Researcher: A tryptophan on a beta strand marks this site on the target, a CBM2 domain-containing protein from Micromonosporaceae. The design is a 72-residue minibinder.

Target sequence: MGAWSVDTPDVRGTYRVVQSFRDGFIGEILIKNTAGSDRAWTVRLDFPAGVGELRNQWLEGQPQPVFTQVDGEFVWRSTVDVRPGSTVSLRFQFGRVNAAPVPSVCTVNDAPCAFP

Starting binder sequence: SKKKKKKVKIKKKGDRFKLEIEVDGKPNNFIFDPEDESSEEVVKEILRAFLDDEEAKKIFKEFVEEVKKYLQ

Here is the predicted structure of the unmutated complex.
Amino acid sequence: MGAWSVDTPDVRGTYRVVQSFRDGFIGEILIKNTAGSDRAWTVRLDFPAGVGELRNQWLEGQPQPVFTQVDGEFVWRSTVDVRPGSTVSLRFQFGRVNAAPVPSVCTVNDAPCAFP
Amino acid sequence: SKKKKKKVKIKKKGDRFKLEIEVDGKPNNFIFDPEDESSEEVVKEILRAFLDDEEAKKIFKEFVEEVKKYLQ
């Protein structure tokens, strides 16, 4: 180990439930670029078995990402880099499950999401 | 200008409503069940994501009126 680091990731995600309904919920991953240069991002999101289906998804005020699903995980890839110090909000609507919608996987550029 | 004008359409598709938002020639499509509790809030959030406040409020009002007709 030539150097050690207690780094926060340059691109950070924060997951929250925006609003819950009987028929589902709206979630958000707020993506912040704290680097000194533009950054692309990839979000991976998954939930325990029995989560409702993904109904709608959108990026607030930005060109839309590319959405795919890989081995059950929901994956979004940016199409436009996030500028230094800027934040983008990725939002999604899922059907409701019988438990709190807590992800089993939530990462942005392989860094775990924060939960407020 | 850096981008084309936005086009927004609300269509009734059977027992669902479709919101079509085109930005710079790229279509975005969203589908809502008018009987779902979540539909009004999700439509509001999506409109805010693509449109300015005045336009978003106008289209949201149109959506609510179309849903009222459907549920009558």

How do they fit together?

Modeller: The structures are computed, and every verdict on binding is a prediction from a modelled interface, not a measurement. Target W58 meets F30 on the binder's third strand and V42, I46 and F50 on its first helix. That helix also makes hydrogen bonds, from S38 to target D23 and Q93, and from A49 to target G61.

Researcher: What does F60H do, in the binder's second helix?

Modeller: It is predicted to improve binding, and this design becomes the running best. Neither phenylalanine nor the smaller, more polar histidine keeps in contact with the target, so the contacts don't explain the gain.

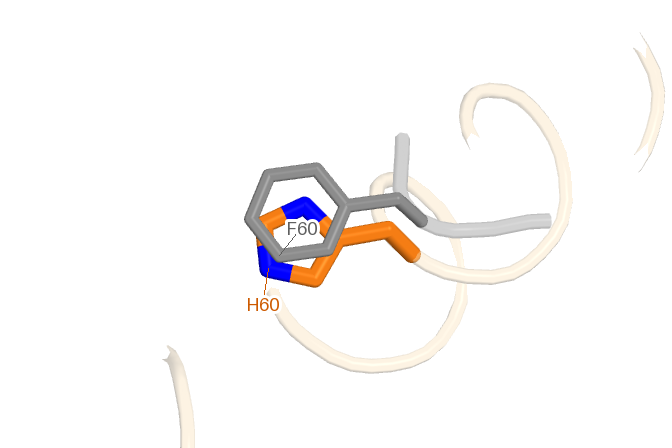
F60H, with no target residue near enough to draw; close-ups show the old side chain in gray, the new in orange and target residues in blue. These views use one predicted model apiece and draw its polar contacts as dashes; the text goes by what most predictions agree on, which may be fewer bonds.

Researcher: And E37A, in the loop before the first helix?

Modeller: It scores below the running best, so E37 stays. Its backbone hydrogen-bonds to target D23, whereas alanine only grazes that residue. Alanine has the same backbone atoms, so shortening the side chain may shift the loop.

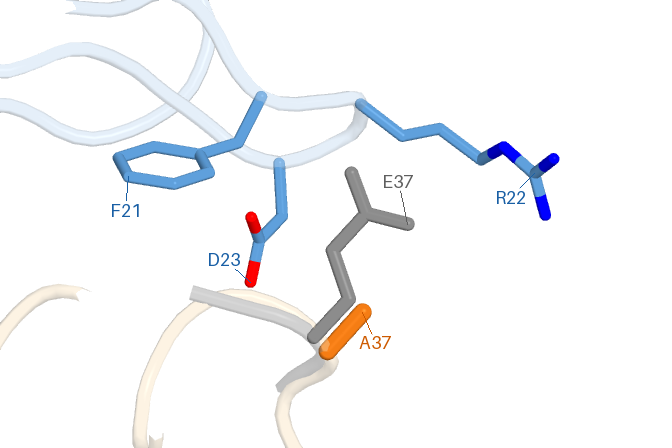
E37A beside target F21, R22 and D23.

Researcher: What about A49Q, in the first helix?

Modeller: It is predicted to impair binding severely and is dropped. A49 rests against target E60 and shares a main-chain hydrogen bond with target G61. The variant cannot be placed reliably, so its contacts are unknown, but backbones this close probably leave little room for glutamine.

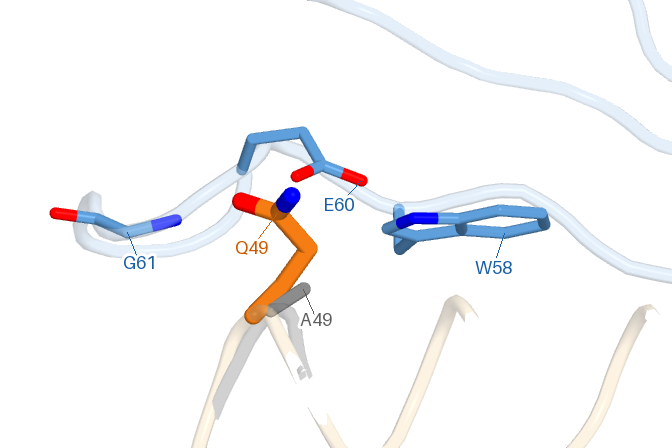
A49Q laid onto the earlier design's pose, with target W58, E60 and G61.

Researcher: How does F32W fare, on the third strand?

Modeller: It scores far below the running best. Phenylalanine just brushes target N56, and tryptophan adds only a glancing contact with target Q93. That hardly explains the loss, though the larger ring might disturb the binder's own packing.

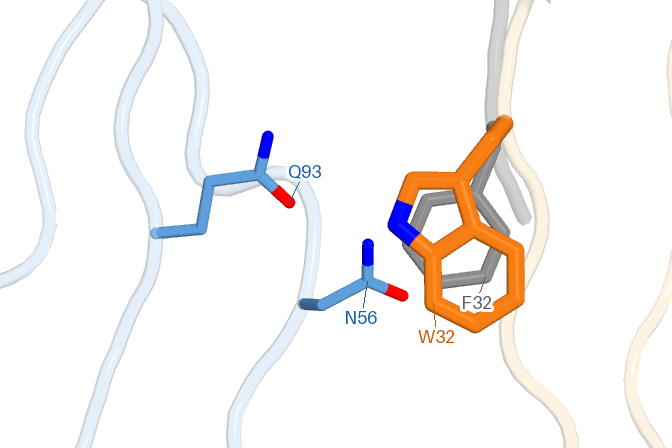
F32W with target N56 and Q93.

Researcher: What happens with E45Y, in the first helix?

Modeller: It is predicted to boost binding and joins F60H in the running best. Glutamate touches target I26 and forms a salt bridge with target R91. Tyrosine gives up that bridge but lies against target V18, Q19 and I26 and hydrogen-bonds to Q19, which binder E41 no longer touches. Covering this partly hydrophobic patch with a ring seems worth more than the charge pair.

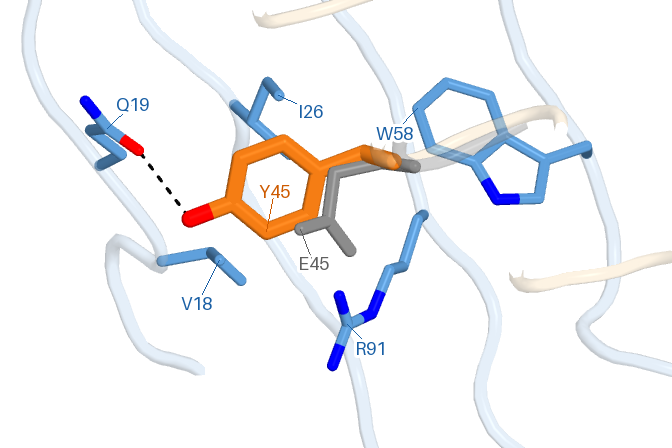
E45Y among target V18, Q19, I26, W58 and R91.

Researcher: And its neighbour, I46V?

Modeller: It scores about level with the running best, which keeps isoleucine. Both side chains sit against target W58, so one methyl group appears dispensable.

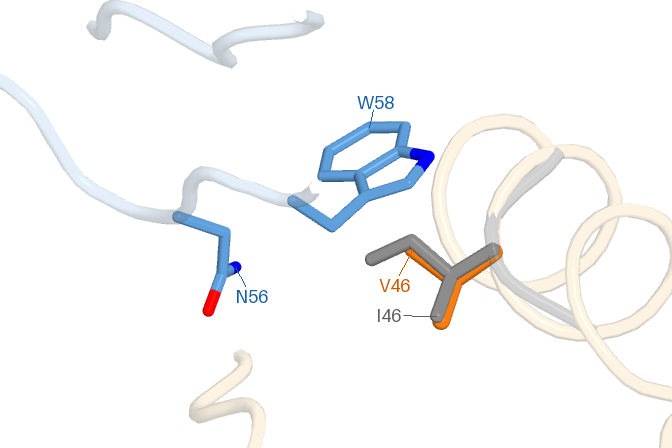
I46V with target N56 and W58.

Researcher: What about I46T?

Modeller: That substitution is predicted to diminish binding sharply. Threonine still meets target W58 and is about the size of valine, so polarity is the likely cause. Its hydroxyl is costly to bury without a hydrogen-bonding partner.

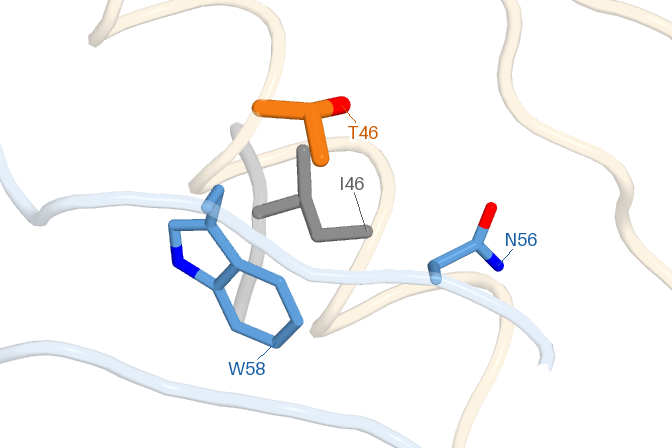
I46T with target N56 and W58.

Researcher: What does S38L do, at the start of that helix?

Modeller: The design scores far below the running best. Leucine keeps contact with target F21 and D23, but serine's backbone and side-chain hydrogen bonds to D23 disappear, as does the one from binder E37. New contacts elsewhere, from binder N28 to target Q64 and binder F50 to target G61, apparently cannot compensate.

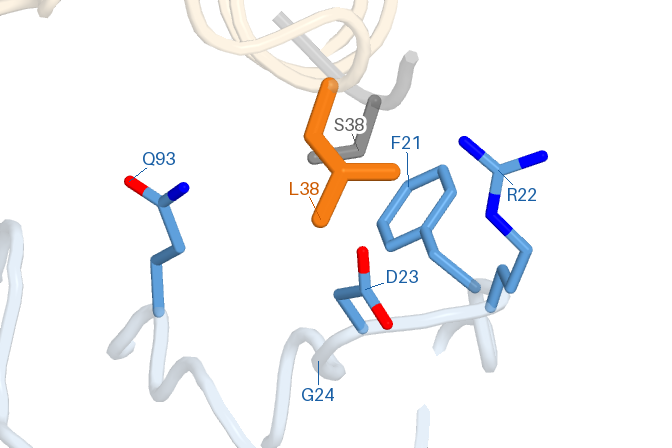
S38L among target F21, R22, D23, G24 and Q93.

Researcher: Back in the loop, how does E37R compare?

Modeller: It is predicted to leave binding about the same and is not kept. In the running best, E37 forms a salt bridge with target R22. Arginine puts like charges together instead, yet retains the backbone hydrogen bond to target D23. Taken with E37A, this suggests that the bond matters more than the charge.

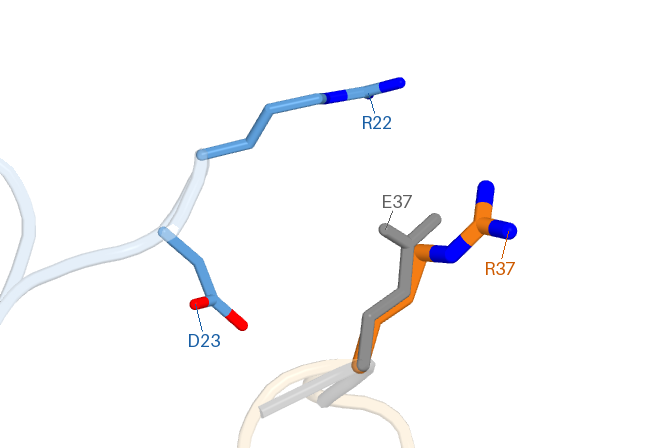
E37R beside target R22 and D23.

Researcher: And E41Q, in the first helix?

Modeller: It scores on a par with the running best, so E41 remains. Either residue leans on target F21, a contact that seems not to need a charge. Binder D36 gains contact with target D23, to no clear benefit.

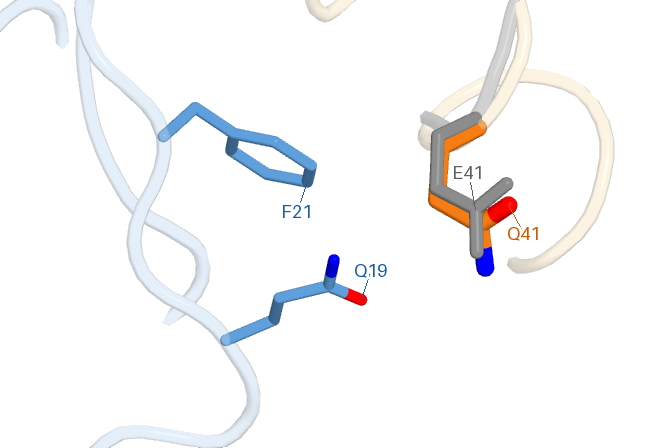
E41Q with target Q19 and F21.

Researcher: What comes of I31D, on the third strand?

Modeller: Predicted binding hardly moves, and I31 stays. Both residues hydrogen-bond to target N56 through their backbone, which probably explains why such a different side chain is tolerated.

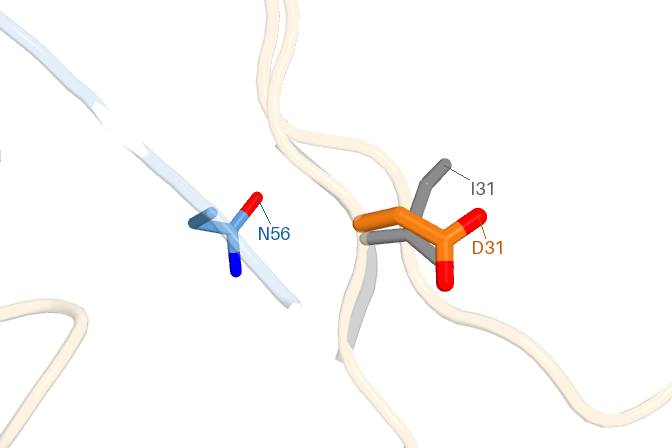
I31D beside target N56.

Researcher: How about N28Y, on the same strand?

Modeller: It is predicted to impair binding and is set aside. Asparagine only skims target Q64, while tyrosine settles against it. More contact does not help here, and the contacts don't show why.

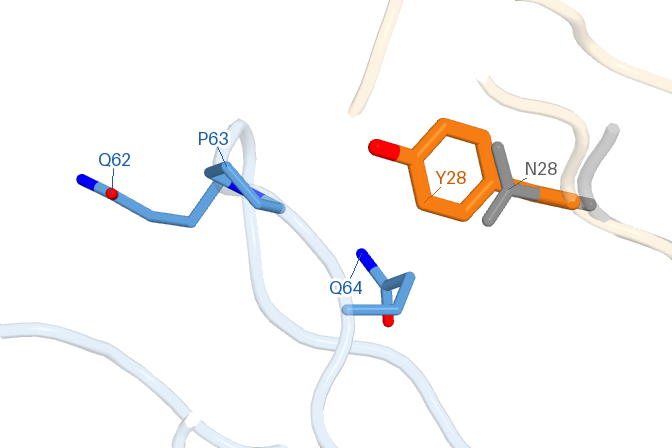
N28Y with target Q62, P63 and Q64.

Researcher: What does D53R do, in the second helix?

Modeller: It scores above the running best and is carried forward with F60H and E45Y. Neither residue has a lasting contact with the target. Elsewhere, though, binder V23 now meets target Q62 and P63, and binder N28 hydrogen-bonds to the backbone of target Q64. The charge reversal may act indirectly, changing how the binder sits against that loop.

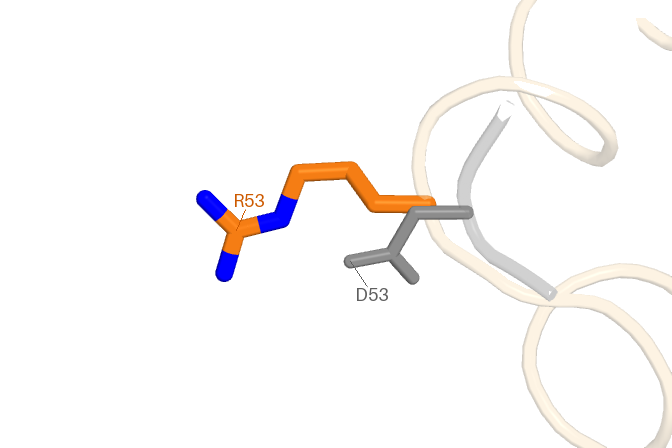
D53R, with no target residue near enough to draw.

Researcher: And S38A, in the first helix?

Modeller: It is predicted to diminish binding, so serine stays. Alanine still touches target F21, but the hydrogen bonds from binder positions 37 and 38 to target D23 are lost. Since a small and a large replacement both lose them, the hydroxyl probably organizes this corner, and leucine's bulk may add a further penalty.

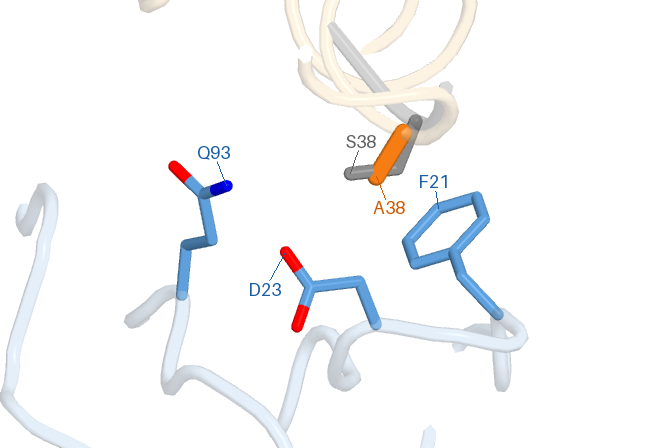
S38A with target F21, D23 and Q93.

Researcher: How does I31T fare, on the third strand?

Modeller: It scores about even with the running best and is not adopted. The backbone bond to target N56 persists, and binder N28 picks up a contact with target P63 without evident gain.

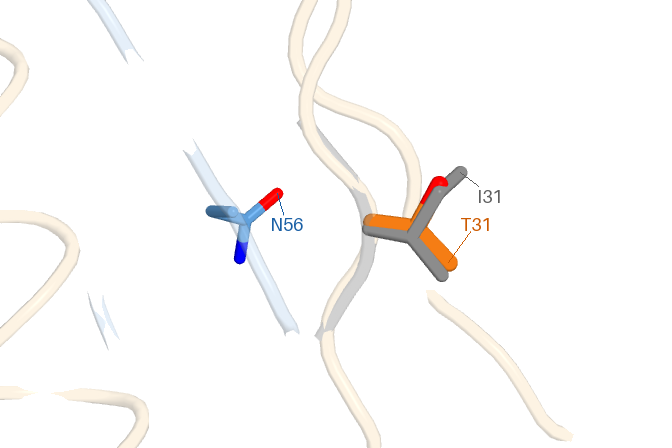
I31T beside target N56.

Researcher: And I31S?

Modeller: Binding is predicted to stay much the same, and the running best stands. Serine makes the same backbone bond to target N56 as isoleucine, aspartate and threonine, so this position appears to contribute through its main chain.

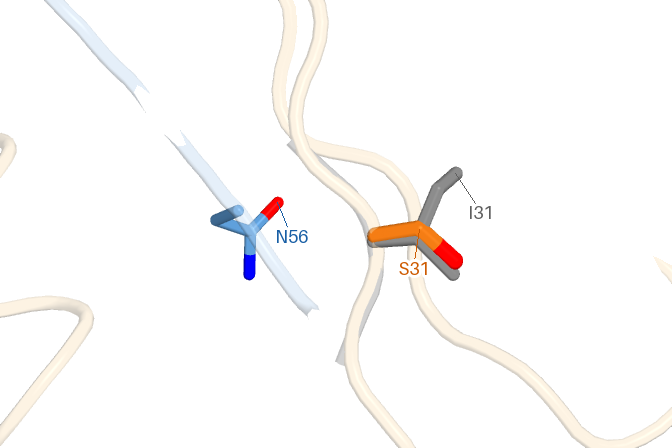
I31S beside target N56.

Researcher: Which design is best overall?

Modeller: F60H/E45Y/D53R, which scores far above the starting design and has a confidently predicted interface.

Its sequence: SKKKKKKVKIKKKGDRFKLEIEVDGKPNNFIFDPEDESSEEVVKYILRAFLDREEAKKIHKEFVEEVKKYLQ

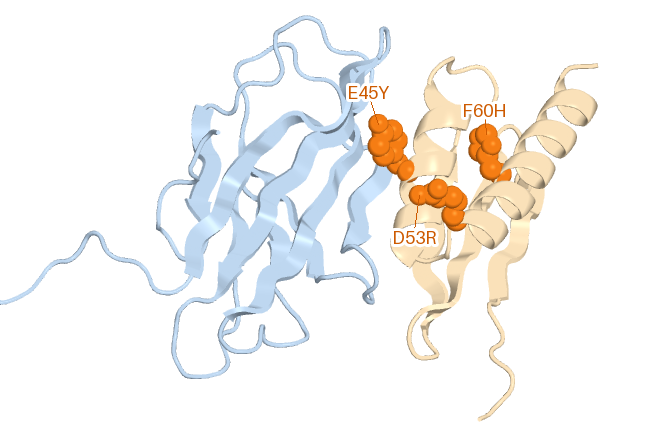
The final complex, with the target pale blue, the binder pale orange and the F60H/E45Y/D53R side chains as orange spheres.

Researcher: So what does this target want from a binder?

Modeller: The predictions favor hydrophobic cover for target W58, supplied here by binder F30, I46 and F50, with valine acceptable at 46. Binder V42 lies against target F21, I26 and Q93, and tyrosine is preferred to glutamate at binder position 45, over target V18, Q19 and I26. They also favor hydrogen-bonded anchors on either side: serine at binder position 38 for target D23, and a small alanine at 49 for the backbone of target G61. Binder H60 and R53 are favored without direct contact, for uncertain reasons.

Binder position 31 tolerates varied side chains, 41 accepts glutamine, and 37 accepts arginine but not alanine. The predictions argue against a polar side chain at 46, losing the hydroxyl at 38, and the bulkier replacements tried at 28, 32 and 49.